User: What is the target, and where does the binder sit?

Model: It is GrpE, a nucleotide exchange factor from Actinomycetes, possibly just one domain of it. The site combines strands with neighbouring loops. Every structure and outcome here is predicted by computer, and no binding has been measured.

User: The target sequence is: MLARPGYHRDDATDVPFDPARHEVVAVVEEGGGAPGSVATVVLPGYGAPGRQLRPAAVTVTQRREG

The starting design, an 87-residue minibinder, is: MRVNIRAMYAFIAFIESGEFETARNFADALSRYYASRAGERVDPRDREELRILDSKLNTLLRRSRDDREARRLIRAMKRIVRELRAR

Co-folded model of the target and the binder:
């Protein structure tokens, strides 16, 4: 089912959090760009524009000096 | 429609750490997302979690009574949660 032609794997990091693409599983202090951006992708997302099959499970960056 | 519950817990973590711009960006993104899906019913699997979140946001608001920016952001998230609970 996943990875069929016409669907895209979403494993991008260093992008802003986007509720249409991402499910947050944790907040971490590791660097990944701006605070609140995707630091790591725990499980890749899959879908097509407008037809998401599942969101990417991601960690997001936390920095106290924001 | 499934609700991004853990993103709302991330918002709470950002408030607790004083990262108010990040918290604002999360609340804004979530607000826009659920507004674009207005009228979609909330998946029953998320109803209890939304109730728990509303309670946690009340607690956070009480802990933030001397911090105007934190309270403004917490109220914004509470509006999102309560609106979703009404769907």
């Amino acid at each position: 089912m996943l990875a069929r032609p016409g669907y895209h794997r979403d494993d991008a990091t260093d992008v802003p959090f986007d509720p249409a693409r991402h499910e947050v599983v944790a907040v971490v202090e590791e660097g990944g760009g701006a605070p609140g951006s995707v630091a790591t992708v725990v499980l890749p997302g899959y879908g097509a524009p407008g037809r998401q099959l599942r969101p990417a499970a991601v960690t997001v960056t936390q920095r106290r000096e924001g | 429609m499934r609700v991004n519950i853990r993103a709302m817990y991330a918002f709470i973590a950002f408030i607790e750490s004083g990262e108010f711009e990040t918290a604002r960006n999360f609340a804004d993104a979530l607000s826009r997302y659920y507004a674009s899906r207005a009228g979609e019913r909330v998946d029953p699997r998320d109803r209890e979690e939304l109730r728990i979140l509303d309670s946690k946001l009340n607690t956070l608001l009480r802990r933030s009574r001397d911090d105007r920016e934190a309270r403004r952001l917490i109220r914004a998230m509470k509006r999102i949660v309560r609106e979703l609970r009404a769907r």

Binder Glu19, in a loop, hydrogen-bonds to target Gln62 and the Arg63 backbone. Leu30, in the second helix, rests on target Phe17 and Pro19. How would binding shift with Glu19Lys/Leu30Val?

Model: It would likely weaken sharply, and no reliable pose emerges. Lysine brings positive charge near target Arg63, and valine shortens a hydrophobic side chain. Either could be responsible.

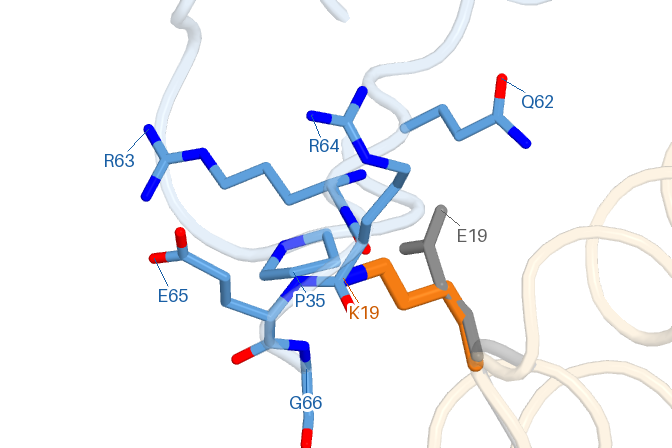
Glu19Lys laid onto the parent's pose near target Pro35, Gln62 and Arg63, with the old side chain gray, the new one orange and target residues blue. Only one of the repeated predictions is pictured each time, with dashes for its possible hydrogen bonds; the description keeps to bonds found in a majority of the models.

User: Binder Phe26, in the second helix, lies against target Phe17, Gly36 and Val60. In what direction, if any, would Phe26His move binding?

Model: Downward, by prediction, with the pose uncertain. A smaller, more polar ring probably suits this nonpolar patch less well.

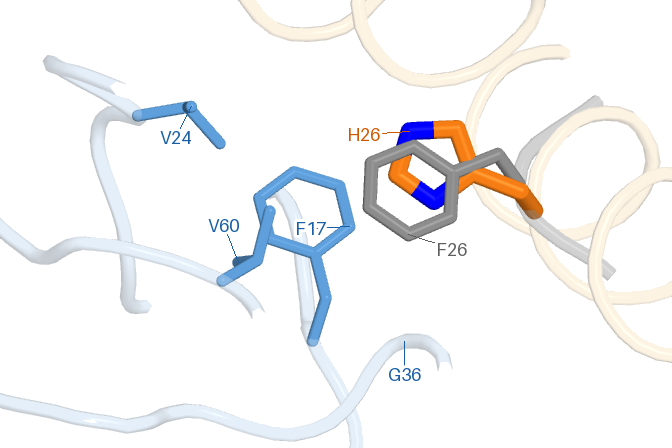
Phe26His with target Phe17, Val24, Gly36 and Val60.

User: Binder Ala7, in the first helix, touches target Phe17, as does Leu30. Should Ala7Gly/Leu30Met be avoided?

Model: Yes, predicted binding drops, and the placement is doubtful. Glycine removes a methyl group and can loosen a helix, while methionine is more flexible than leucine. Their effects cannot be separated.

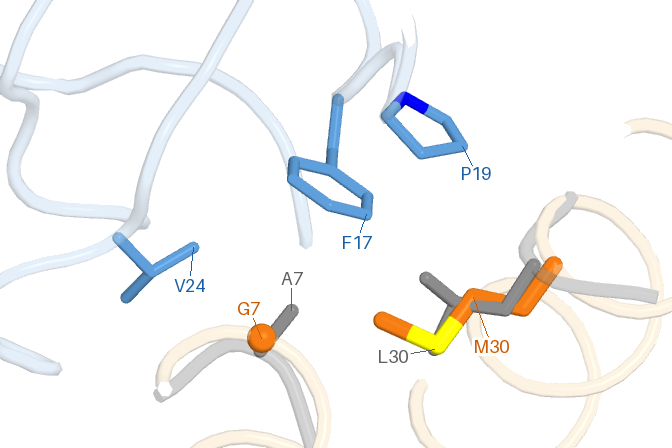
Ala7Gly/Leu30Met with target Phe17, Pro19 and Val24.

User: Binder Thr22, in the second helix, leans on target Pro35. Does binding survive Ala7Gly/Thr22Asn intact?

Model: No, it is predicted to weaken greatly, leaving no trustworthy pose. Asparagine lacks threonine's methyl, so both changes may remove small nonpolar contacts.

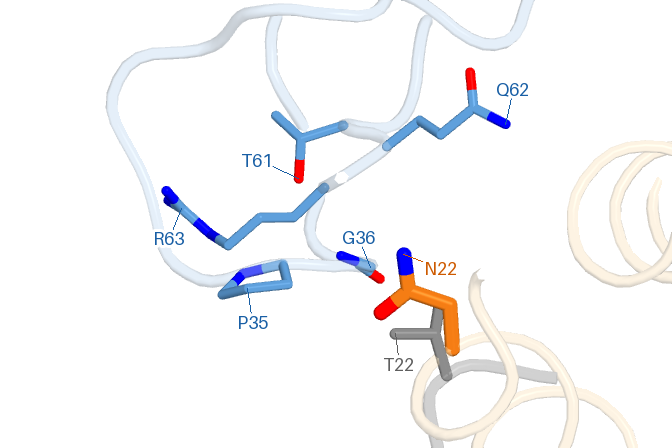
Thr22Asn with target Pro35, Gly36 and Gln62.

User: In the binder's first helix, Arg6 lies along target Val24 and Val25, and Phe14 meets target Val27 and Gln62. Tell me whether Arg6Tyr/Phe14Tyr gains or loses affinity.

Model: It gains predicted affinity and becomes the parent sequence. Tyr6 keeps both valine contacts. Tyr14 sits against target Thr61 and Gln62 and hydrogen-bonds to the Thr61 backbone, while binder Asn4 adds a bond to the target's Val24 backbone. The new bonds may help, though neither change is tested alone here.

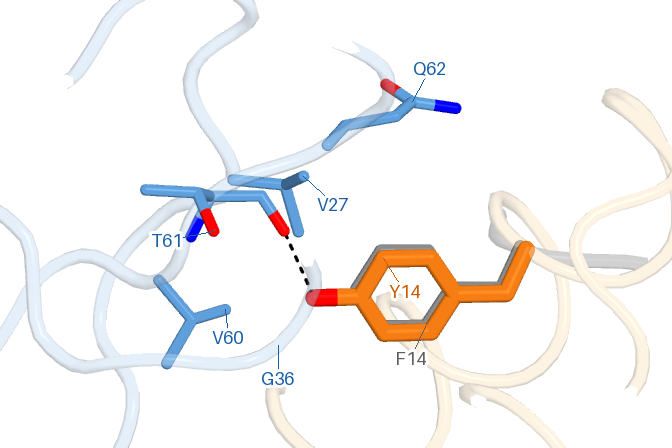
Phe14Tyr with target Val27, Thr61 and Gln62.

User: Binder Ala13 starts out with a backbone hydrogen bond to target Gln62, and Phe26 covers its nonpolar patch. Is the interaction likely to be reinforced by Ala13Leu/Phe26Trp?

Model: No, it is likely to be badly undermined. Leu13 touches target Val27 but makes no bond to Gln62, and Trp26 adds target Val24 to the old contacts. The extra bulk may disturb the fit.

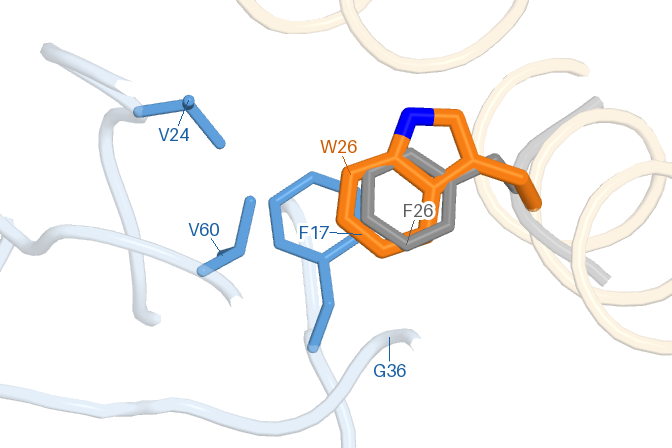
Phe26Trp with target Phe17, Val24, Gly36 and Val60.

User: Binder Ala7 now touches target Phe17 and Val24, and Tyr14 bonds to target Thr61. How would binding shift with Ala7Gly/Tyr14Phe?

Model: It would likely weaken. Gly7 only grazes Val24, and Phe14 keeps Gln62 but loses Thr61. The missing methyl and the missing hydroxyl could both contribute.

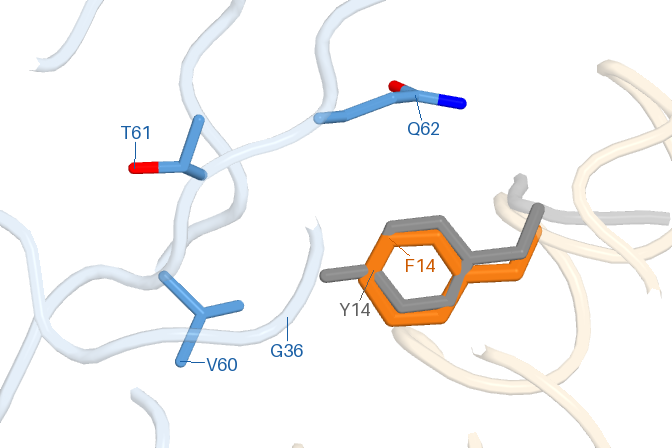
Tyr14Phe with target Val60, Thr61 and Gln62.

User: Binder Glu19 still bonds to the target's Arg63 backbone, and Leu30 covers target Phe17 and Pro19. Which way, if any, would Glu19Arg/Leu30Ser move binding?

Model: Steeply downward in the prediction, with no dependable pose. Arginine might repel Arg63, and serine offers little hydrophobic surface.

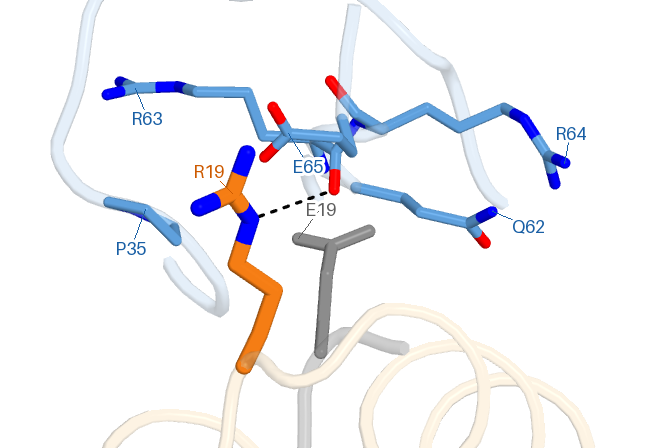
Glu19Arg with target Pro35, Gln62 and Arg63.

User: Binder Ala29, in the second helix, touches target Pro19, while Glu19 meets target Arg63. Should Glu19Asp/Ala29Ser be avoided?

Model: No, it boosts predicted binding, and this variant becomes the parent sequence. Ser29 stays against Pro19, while Asp19 loses the hydrogen bond and only brushes target Pro35 and Arg63. The charge and small size are retained, but the contacts do not explain the gain.

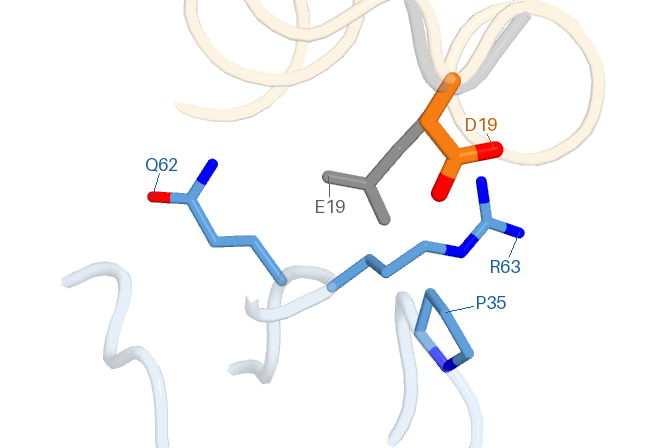
Glu19Asp with target Pro35, Gln62 and Arg63.

User: Starting from those light Asp19 contacts and Ser29 on target Pro19, does binding survive Asp19Gln/Ser29Met intact?

Model: No, modelled binding weakens greatly. Gln19 settles against target Pro35 and Arg63 and restores the backbone bond, and Met29 reaches target Phe17 as well as Pro19. However, binder Tyr14 no longer nestles against target Thr61. Lost charge or added bulk may outweigh the new contacts.

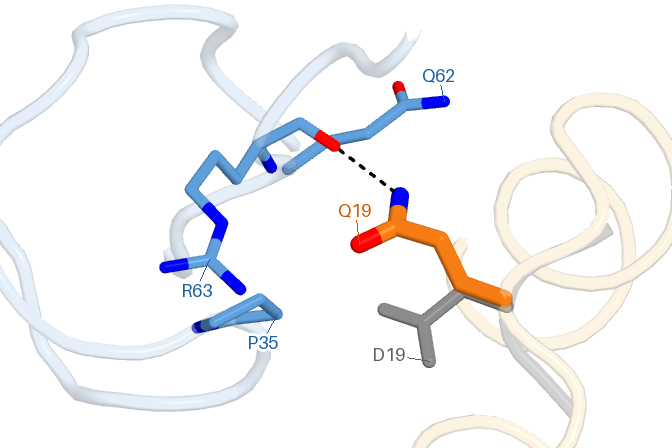
Asp19Gln with target Pro35, Gln62 and Arg63.

User: Binder Tyr6 rests on target Val24 and Val25, and Leu30 on target Phe17 and Pro19. Does Tyr6Ser/Leu30Arg gain or lose affinity?

Model: It loses much of its predicted affinity, and the pose is unresolved. Placing a charge against two nonpolar rings is a plausible cause, but serine's share is unknown.

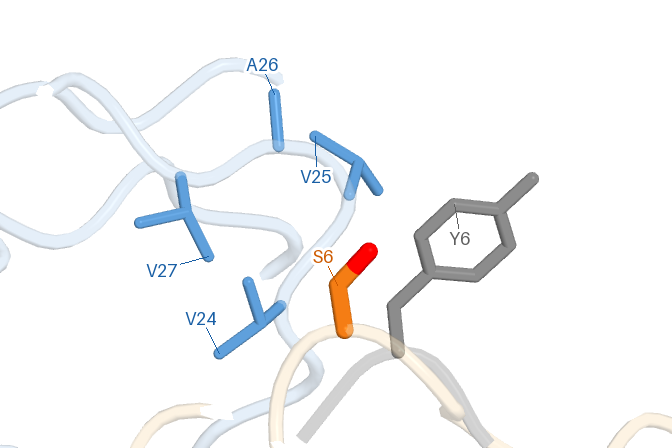
Tyr6Ser with target Val24, Val25 and Val27.

User: Binder Ala10, in the first helix, lightly contacts target Val27 and Val60, and Ser29 meets target Pro19. Is the interaction likely to be reinforced by Ala10Lys/Ser29Trp?

Model: No, it is likely to be severely undermined, with no convincing pose. Both replacements are far larger and may crowd the interface, and lysine also puts a charge near the valines.

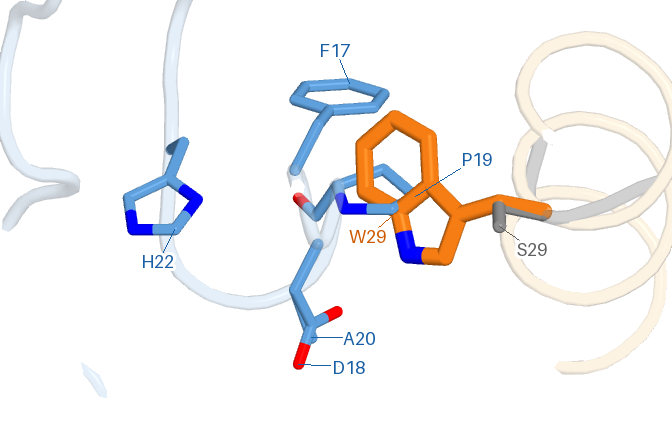
Ser29Trp laid onto the parent's pose near target Phe17, Pro19 and Ala20.

User: Binder Tyr14 lies against target Thr61 and Gln62, bonding to the Thr61 backbone. How would binding shift with Tyr14Ser?

Model: It would likely weaken sharply, and the pose becomes unreliable. Serine keeps a hydroxyl, but the ring is probably needed both to cover the surface and to carry that group to the backbone.

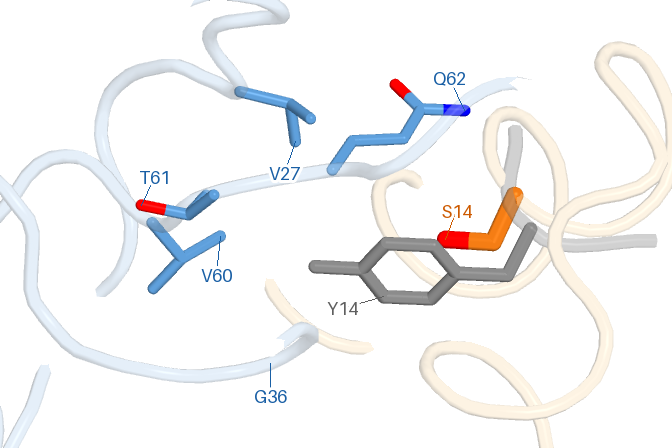
Tyr14Ser with target Val27, Thr61 and Gln62.

User: Binder Tyr6 touches target Val24 and Val25, and Phe26 touches target Phe17, Gly36 and Val60. In what direction, if any, would Tyr6Glu/Phe26Tyr move binding?

Model: Far downward, by prediction. Glu6 keeps both valines, and binder Asn4 gains contact with target Glu23. Tyr26 bonds to the Gly36 backbone but loses Val60, and binder Tyr14 packs less closely on target Thr61. The added hydroxyl may shift the fit, or glutamate may sit poorly beside valines.

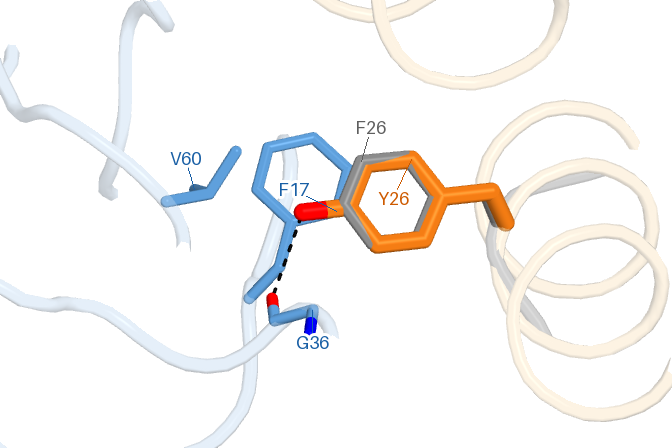
Phe26Tyr with target Phe17, Gly36 and Val60.

User: Binder Leu30 still spans target Phe17 and Pro19. Should Leu30Val on its own be avoided?

Model: Yes, predicted binding drops steeply. Val30 scarcely reaches either ring, so leucine's length and shape seem to matter. This change could account for the Glu19Lys/Leu30Val result without any harm from lysine.

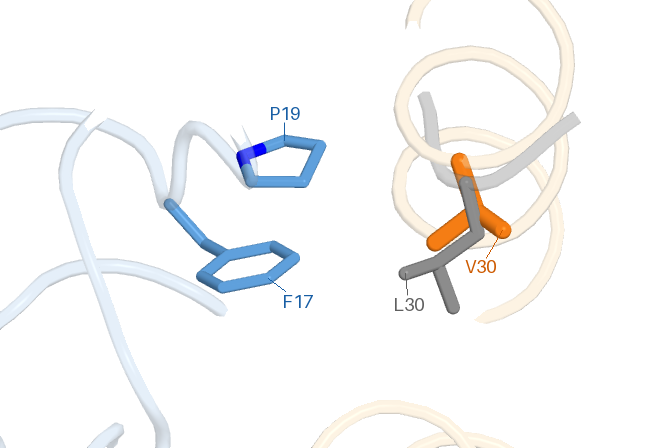
Leu30Val with target Phe17 and Pro19.

User: Binder Tyr6 still lies on target Val24 and Val25. Does binding survive Tyr6Gly intact?

Model: Yes, and it is predicted to improve, making this the parent sequence. Gly6 just skims Val24. The contacts do not explain the gain, but the ring appears dispensable, which suggests that Tyr14 drove the earlier paired improvement.

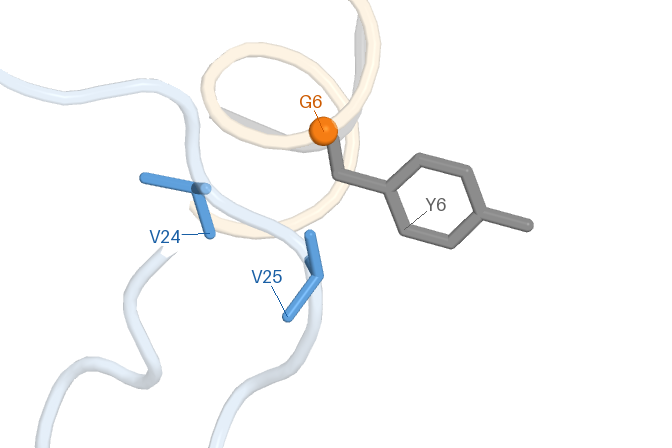
Tyr6Gly with target Val24 and Val25.

User: Which design is best overall?

Model: The one carrying Arg6Gly/Phe14Tyr/Glu19Asp/Ala29Ser. It is predicted to bind far better than the start, with a confidently modelled interface.

Its sequence is: MRVNIGAMYAFIAYIESGDFETARNFADSLSRYYASRAGERVDPRDREELRILDSKLNTLLRRSRDDREARRLIRAMKRIVRELRAR

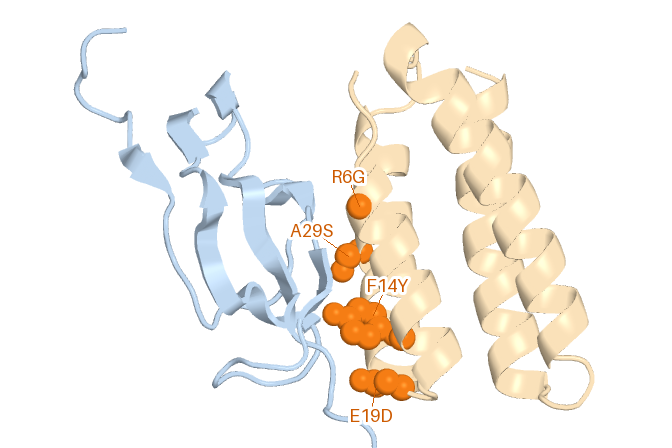
The final complex, with the target pale blue, the binder pale orange and side chains that differ from the start as orange spheres.

User: What does this target want from a binder?

Model: The predictions favor close hydrophobic cover of target Phe17 and Pro19, with phenylalanine at binder position 26, also reaching target Gly36 and Val60, and leucine at 30. They favor tyrosine at 14, bonding to the target's Thr61 backbone. Single changes support all three choices, and they argue against histidine at 26, valine at 30 and serine at 14. Position 6 does better with glycine than tyrosine.

Paired changes give weaker evidence for small side chains at binder positions 7, 10, 13 and 29, threonine at 22 against target Pro35, and aspartate at 19. They caution against glycine at 7, positive charge at 19 and larger rings at 26. Binder Asn4 bonds to the backbone of target His22 and Val24, and Tyr33 covers target Pro19 and Ala20, though neither is varied. Added bulk deserves caution, since several variants gain contacts yet lose predicted affinity.